A phenylalanine set in a helix, with leucines and a valine nearby, marks the site considered here on the head-tail connector protein of Enterococcus casseliflavus.

Target sequence: MDLNEIKNYLRVDHSFDDTLLTTLKKVAEEYVYSAIELKNVQDSRFDLAVLLLIGHFYSNRSATTGENISSLPLGVTSLIHQLRGLGSDT

The binder is a nanobody, which starts as: QVQLQESGGGLVQPGGSLRLSCAASGSDAHIYLFGWYRQPPGKQREWVATINDEDGTDYADSVKGRFAISRDNAKNTVYLQMNDLKPEDTAVYYCNALAALQMSWGQGTQVTVSS

This is the structural model for those sequences.
Amino acid sequence: MDLNEIKNYLRVDHSFDDTLLTTLKKVAEEYVYSAIELKNVQDSRFDLAVLLLIGHFYSNRSATTGENISSLPLGVTSLIHQLRGLGSDT
Amino acid sequence: QVQLQESGGGLVQPGGSLRLSCAASGSDAHIYLFGWYRQPPGKQREWVATINDEDGTDYADSVKGRFAISRDNAKNTVYLQMNDLKPEDTAVYYCNALAALQMSWGQGTQVTVSS
Repeated sequence: MDLNEIKNYLRVDHSFDDTLLTTLKKVAEEYVYSAIELKNVQDSRFDLAVLLLIGHFYSNRSATTGENISSLPLGVTSLIHQLRGLGSDT
Repeated sequence: QVQLQESGGGLVQPGGSLRLSCAASGSDAHIYLFGWYRQPPGKQREWVATINDEDGTDYADSVKGRFAISRDNAKNTVYLQMNDLKPEDTAVYYCNALAALQMSWGQGTQVTVSS
């Protein structure tokens, strides 16, 4: 999933947030990989979980202190649970 | 949660310089991104500059060439060097940081550019 796909999802038609969005993608991917404890996931639910996280942080980028930014989008938790089911513990 | 403390604001004449600092504490979490924002009197908060953990930077057009953002990872501190200050730069300046899935904000520091 590249920057242009992220920008299309968020309806961003400029480039001055490119550094922010690139960083948010990195953060979201690291979080989801850590949460599912899997590597090299090839599943659209991974991409959706990352997009939902990016959208959450991007929408709240100008939020003030005390913002509810600590709450994950509800769909992210469900997607993580589903993705963890793809792994083998043996 | 990361706690942020701004400092370095003050009164300066047009054409002058100030260096703002914002120190992060209260967490061992990696800080992926620092940002500076400002709120001019009677206006909405506006973005000024961003620096990520790979030293990538972006600036608002109104400050390009006059302001420089930098970070010292050993001190978990972000800086904003403000040169050639103008009256329209008068605002409360806030820093923020992204760590542990949270955007944290400082309390703000006043910058006043006036004769």

Every structure and outcome here comes from computation, not measurement. Numbering runs sequentially along each chain and follows no antibody scheme. Substitutions are always in the binder, and each variant is compared with the parent sequence, the best design so far.

Problem. The starting design has no reliable placement on the target, so its contacts are unknown. Would Asn52 to Gln and Asp58 to Ile, both in CDR2, disrupt predicted binding?

Solution. Yes, predicted binding weakens, and the parent sequence stays. The variant cannot be placed reliably either, so no contacts explain the loss.

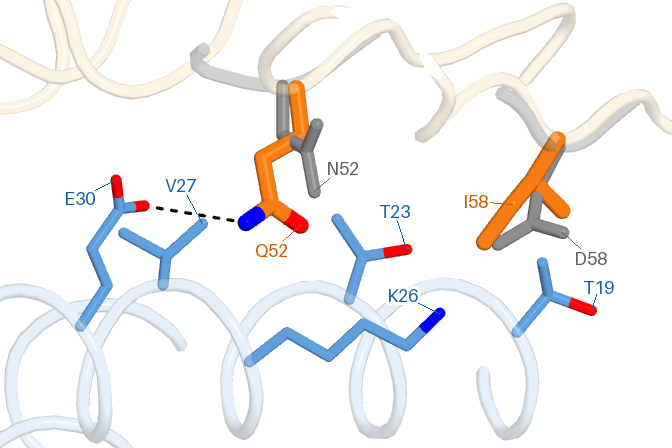
Asn52 to Gln and Asp58 to Ile near target Thr19, Thr23 and Lys26, with the old binder laid onto the new pose (old side chains gray, new ones orange, target residues blue). The close-ups each come from a single predicted structure, whose polar contacts are dashed; the text goes by what most predictions agree on, which may be fewer bonds.

Problem. Thr57 to Tyr in CDR2 comes with Met103 to Trp in CDR3, and neither old residue has known contacts. Is the predicted effect beneficial, detrimental or neutral?

Solution. Strongly beneficial, and this variant becomes the parent sequence. The binder now takes a definite position. Trp103 rests against target Leu20, Asn60 and Arg61 and hydrogen-bonds to the backbone of target Phe57, while binder Tyr57 only grazes target Thr19. The indole, with its broad face and hydrogen-bond donor, suits such a spot, although neither substitution is tested alone.

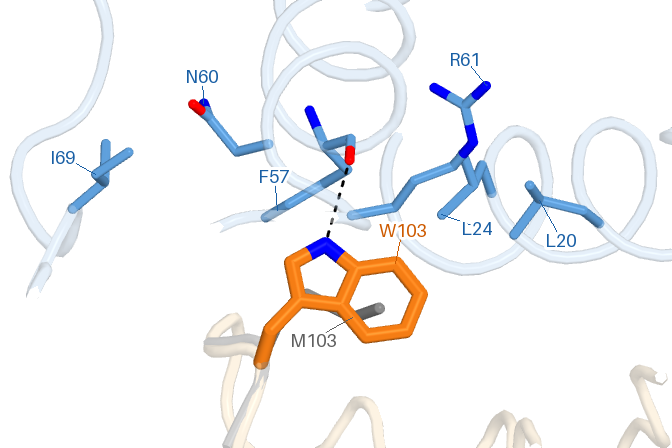
Met103 to Trp among target Leu20, Leu24, Phe57, Asn60 and Arg61.

Problem. Leu33 in CDR1 touches target Leu20 and Thr23, and Leu101 in CDR3 touches target Tyr31 and Phe57. Could you say whether Leu33 to Met with Leu101 to Ile loses or gains predicted affinity?

Solution. It loses a great deal and is dropped. Both new residues keep the same partners, while binder Asp61 loses contact with target Phe16. The contacts hardly explain so large a loss, though leucine's exact shape may matter.

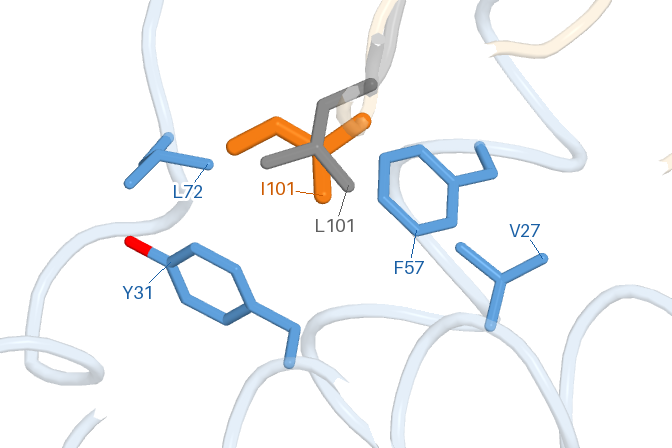
Leu101 to Ile beside target Val27, Tyr31 and Phe57.

Problem. Leu33 lies against target Leu20 and Thr23, and Asp53 in CDR2 forms a salt bridge with target Lys26. Is predicted binding worse or better with Leu33 to Phe and Asp53 to Ser?

Solution. Much worse, so the parent sequence stays. The variant has no dependable pose. A rigid ring may crowd the helix, the missing charge may hurt, or both.

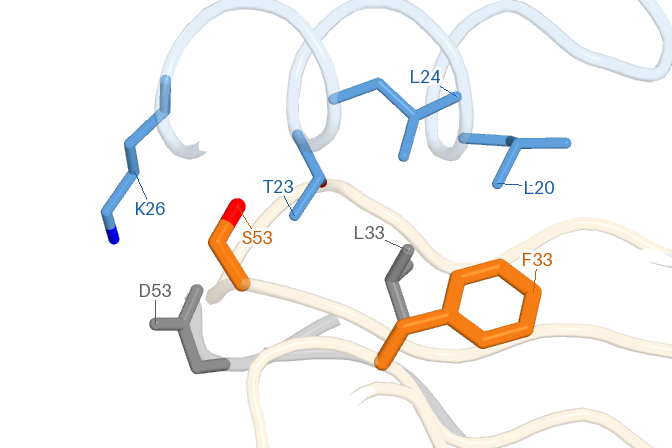
Leu33 to Phe and Asp53 to Ser, laid onto the earlier pose, near target Leu20, Thr23 and Lys26.

Problem. Leu98 in CDR3 only just reaches target Leu24, Val27 and Phe57. Would Leu98 to Phe disrupt predicted binding?

Solution. No, it enhances predicted binding and is carried forward. Phe98 sits firmly against those same residues, and binder Leu33 gains contact with target Leu24. The larger ring probably fills a hydrophobic space that leucine leaves partly empty.

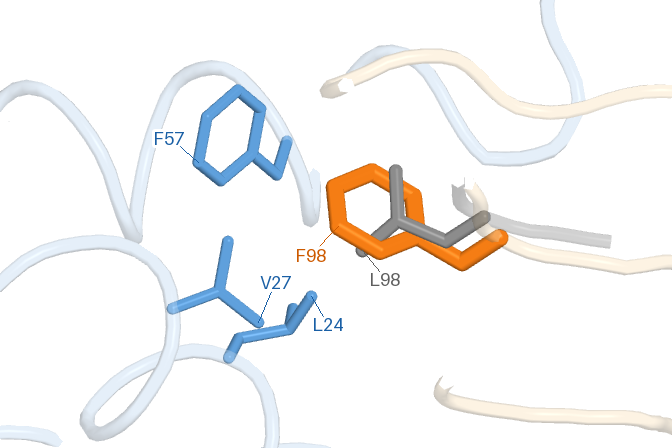
Leu98 to Phe beside target Leu24, Val27 and Phe57.

Problem. Gln102 in CDR3 brushes target Asn68 and Ser70. Choose one label for the predicted effect of Gln102 to Ile: beneficial, detrimental or neutral.

Solution. Neutral, so glutamine stays. Isoleucine leans on target Ile69, but this new hydrophobic contact apparently adds little.

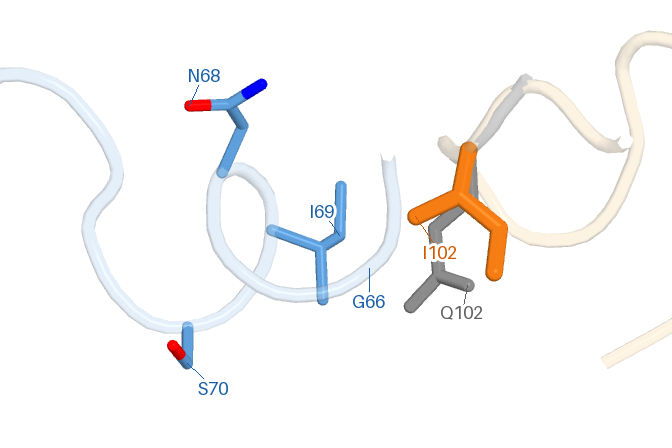
Gln102 to Ile near target Asn68, Ile69 and Ser70.

Problem. Gly56 in CDR2 grazes target Thr19. Trp103 now contacts target Leu20, Leu24 and Arg61 and bonds to the backbone of target Phe57. Does Gly56 to Ala with Trp103 to Glu lose or gain predicted affinity?

Solution. It loses heavily and is discarded. No reliable pose remains. Trading the indole for a carboxylate beside leucines is plausibly costly, though the alanine may contribute.

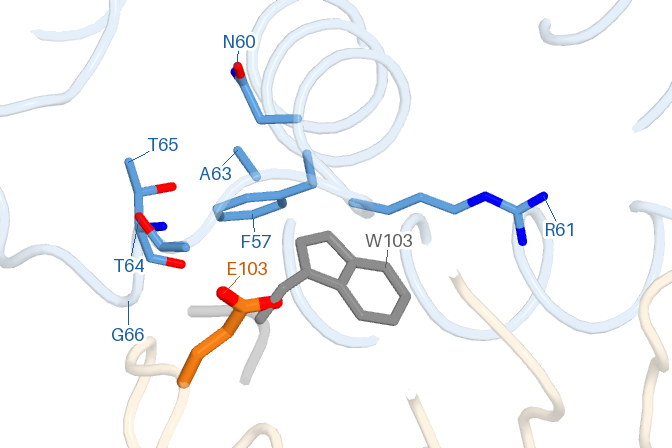
Trp103 to Glu with target Phe57, Asn60, Arg61 and Thr64.

Problem. Tyr32 in CDR1 lies across target Thr23, Lys26 and Val27 and hydrogen-bonds to target Glu30. Is predicted binding worse or better with Tyr32 to Phe?

Solution. Neither, and the parent sequence keeps tyrosine. Phenylalanine preserves the packing without the hydrogen bond, which suggests that the hydroxyl contributes little.

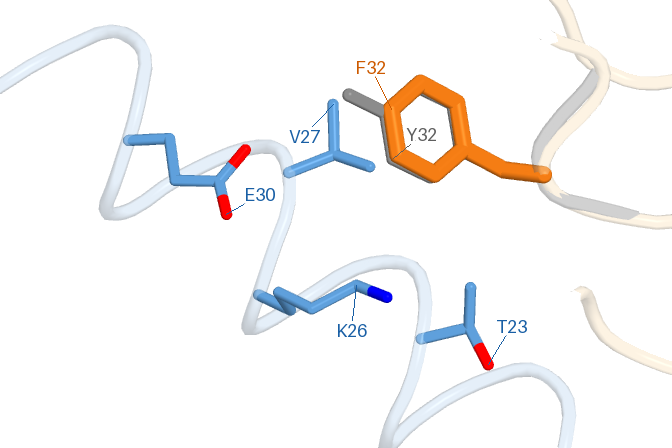
Tyr32 to Phe beside target Thr23, Lys26, Val27 and Glu30.

Problem. Asn96 in CDR3 lightly touches target Arg61. Would Asn96 to Ser disrupt predicted binding?

Solution. No, predicted binding looks undisturbed, and the parent sequence stays. Serine finds no lasting partner. Binder Trp103 gains contact with target Asn60, while binder Trp105 loses its hydrogen bond to the backbone of target Arg61, and these shifts may cancel.

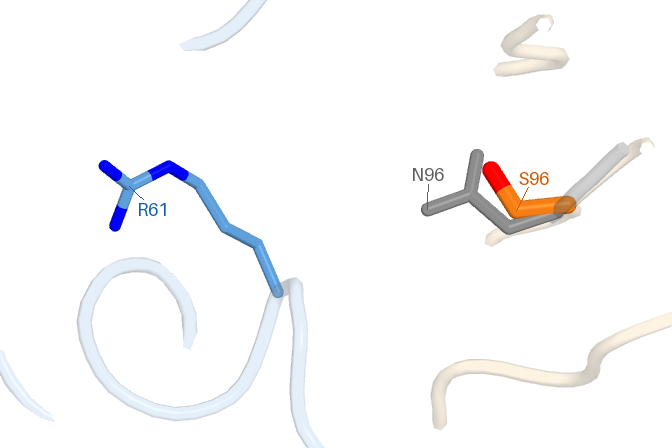
Asn96 to Ser near target Arg61.

Problem. Tyr59 in CDR2 skims target Phe16. Which label fits the prediction for Tyr59 to Phe: beneficial, detrimental or neutral?

Solution. Neutral, and it is not adopted. Phe59 makes no consistent target contact, so the original touch is probably dispensable.

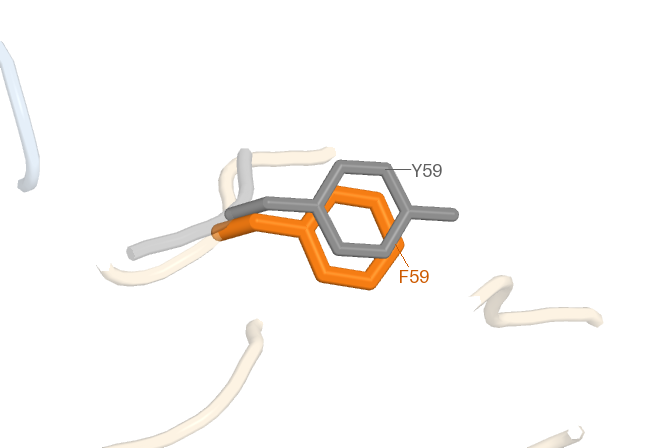
Tyr59 to Phe, with no target residue close enough to draw.

Problem. Asn52 contacts target Thr19 and Thr23, hydrogen-bonding to the latter, and Phe98 covers target Leu24, Val27 and Phe57. Please say whether Asn52 to His with Phe98 to Leu loses or gains predicted affinity.

Solution. It loses sharply and is dropped. The binder can no longer be placed with confidence. An earlier parent sequence holds its pose with Leu98, so histidine appears to add damage of its own, perhaps because its ring fits poorly against the threonines.

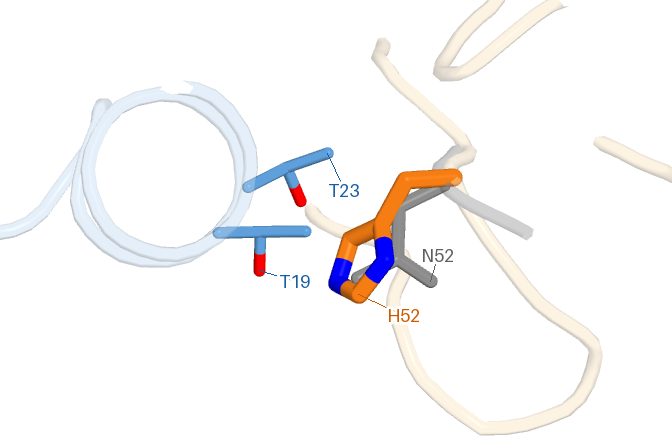
Asn52 to His, laid onto the earlier pose, near target Thr19 and Thr23.

Problem. Tyr32 meets target Thr23, Lys26, Val27 and Glu30, while Thr50 in CDR2 scarcely reaches target Leu20. Is predicted binding worse or better with Tyr32 to Gly and Thr50 to Arg?

Solution. Far worse, and neither is kept. Arg50 forms a salt bridge with target Asp17, bonds to the backbone of target Phe16 and touches target Leu20. Gly32, however, only grazes target Thr23. Binder Leu33 also loses target Leu24, and binder Trp105 its bond to target Arg61. The new polar contacts seemingly cannot repay these losses.

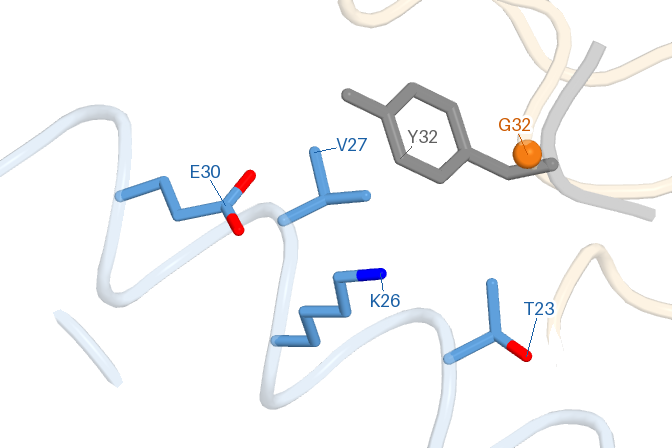
Tyr32 to Gly opposite target Thr23, Lys26, Val27 and Glu30.

Problem. Tyr32 and Phe98 both touch target Val27, with Phe98 also against target Leu24 and Phe57. Would Tyr32 to Ser with Phe98 to Tyr disrupt predicted binding?

Solution. Yes, severely, and the parent sequence stays. No trustworthy pose emerges. Serine may be too short to cover the helix, and Tyr98 may push a hydroxyl into a nonpolar patch, but the effects cannot be separated.

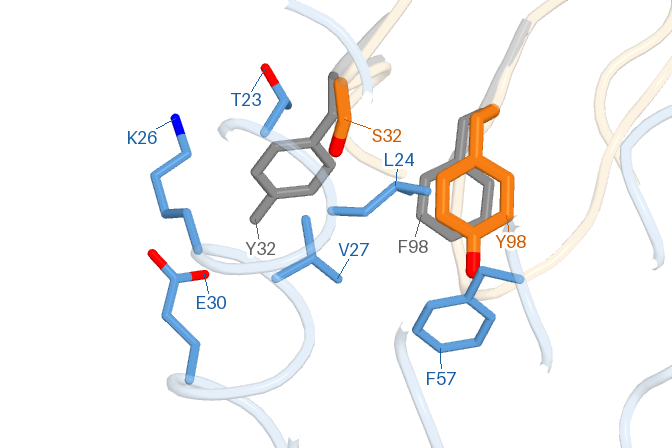
Phe98 to Tyr and Tyr32 to Ser, laid onto the earlier pose, near target Leu24, Val27, Glu30 and Phe57.

Problem. Tyr32 spans the target helix from Thr23 to Glu30, and Thr50 brushes target Leu20. Could you tell whether Tyr32 to Lys with Thr50 to Val loses or gains predicted affinity?

Solution. It loses predicted affinity and is set aside. Lys32 retains only target Val27 and forms no salt bridge with target Glu30, while Val50 grazes target Thr19. Binder Asp53 also loses its bridge to target Lys26. Packing given up without a compensating charge pair may explain the decline.

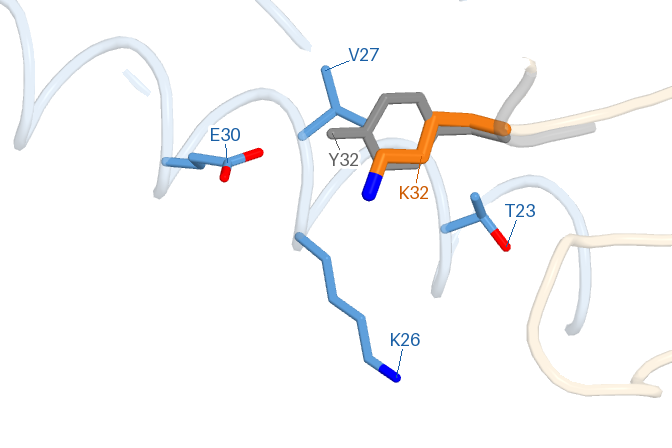
Tyr32 to Lys near target Thr23, Lys26, Val27 and Glu30.

Problem. Glu54 in CDR2 forms a salt bridge with target Lys26. Is predicted binding worse or better with Glu54 to Asp?

Solution. It is about unchanged, and glutamate stays. The shorter side chain has no stable target contact. The bridge seems expendable, possibly because binder Asp53 pairs with the same lysine.

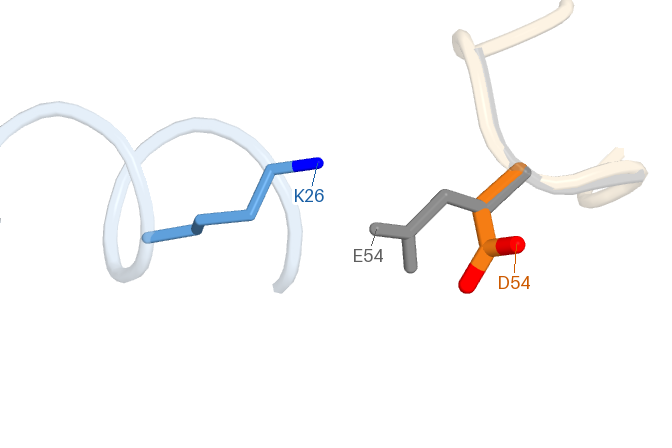
Glu54 to Asp near target Lys26.

Problem. Binder Tyr57 skims target Thr19, and Phe98 presses on target Leu24, Val27 and Phe57. Would Tyr57 to Asp with Phe98 to Gly disrupt predicted binding?

Solution. Yes, badly, and the variant is discarded. Its placement becomes uncertain. Glycine presumably empties the space that phenylalanine fills better than leucine, though the new aspartate may also hurt.

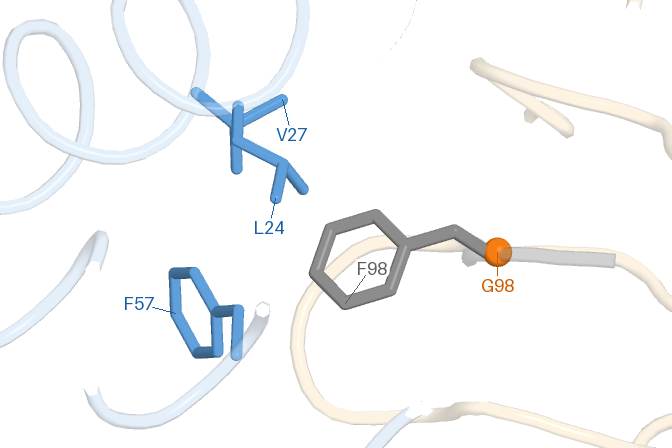
Phe98 to Gly, laid onto the earlier pose, opposite target Leu24, Val27 and Phe57.

Problem. Tyr32 contacts target Thr23, Lys26, Val27 and Glu30, and Asn96 just reaches target Arg61. Label the predicted effect of Tyr32 to Arg with Asn96 to His: beneficial, detrimental or neutral.

Solution. Beneficial, and both are carried forward. Arg32 keeps target Val27 and forms a salt bridge with target Glu30, despite lying near the like charge of target Lys26. His96 rests against target Arg61 and hydrogen-bonds to its backbone. Binder Asp53 loses its salt bridge, and binder Trp105 its bond to target Arg61. The gains apparently outweigh these costs, but neither substitution can be credited alone.

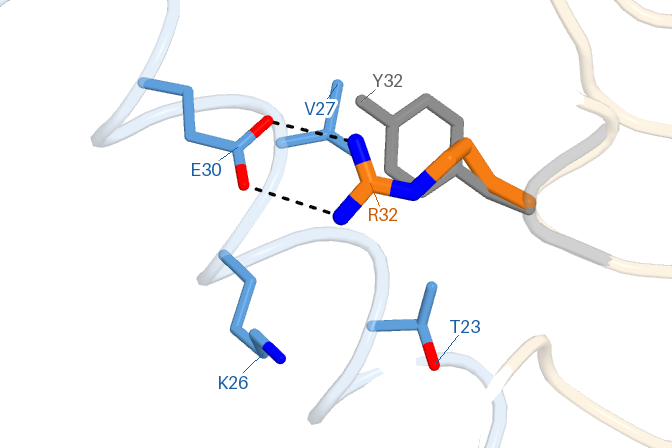
Tyr32 to Arg beside target Thr23, Lys26, Val27 and Glu30.

The best design carries Tyr32 to Arg, Thr57 to Tyr, Asn96 to His, Leu98 to Phe and Met103 to Trp. It has a confidently modelled interface and is predicted to bind far better than the start.

Final sequence: QVQLQESGGGLVQPGGSLRLSCAASGSDAHIRLFGWYRQPPGKQREWVATINDEDGYDYADSVKGRFAISRDNAKNTVYLQMNDLKPEDTAVYYCHAFAALQWSWGQGTQVTVSS

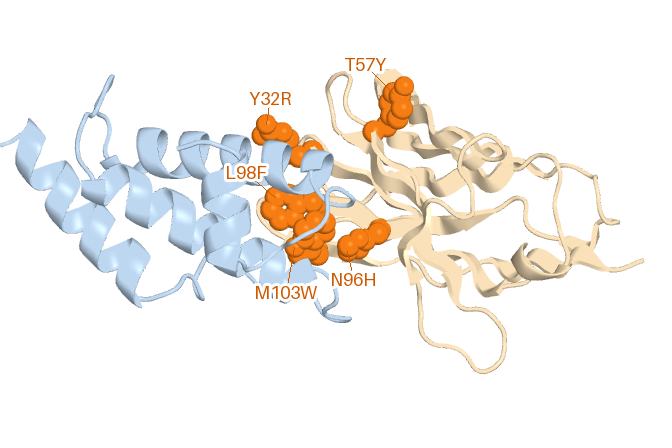
The final complex, with the target pale blue, the binder pale orange and the side chains that differ from the start as orange spheres.

The predictions favor a binder with large aromatic side chains in CDR3, facing target Leu20, Leu24, Val27 and Phe57. Phe98 is the one gain shown by a lone substitution. Trp103 combines packing with a backbone hydrogen bond, and binder Leu33 and Leu101 extend the hydrophobic surface.

Around this core, the favored design sets Asn52 against target Thr23, His96 against target Arg61, and framework Trp47 and Asp61 against target Phe16. Binder position 32 appears to need either an aromatic ring that covers the helix or an arginine that reaches target Glu30. Binder positions 54, 59 and 102 tolerate the substitutions tried without benefiting from them.

The predictions disfavor variants that shrink position 98 or add a hydroxyl there, put an acid at 103, reshape the leucines at 33 and 101, enlarge Asn52, or place glycine, serine or lysine at 32. Most of these warnings come from paired substitutions, so individual blame remains uncertain. Overall, the predictions favor securing close hydrophobic packing first and adding polar contacts where they leave that core intact.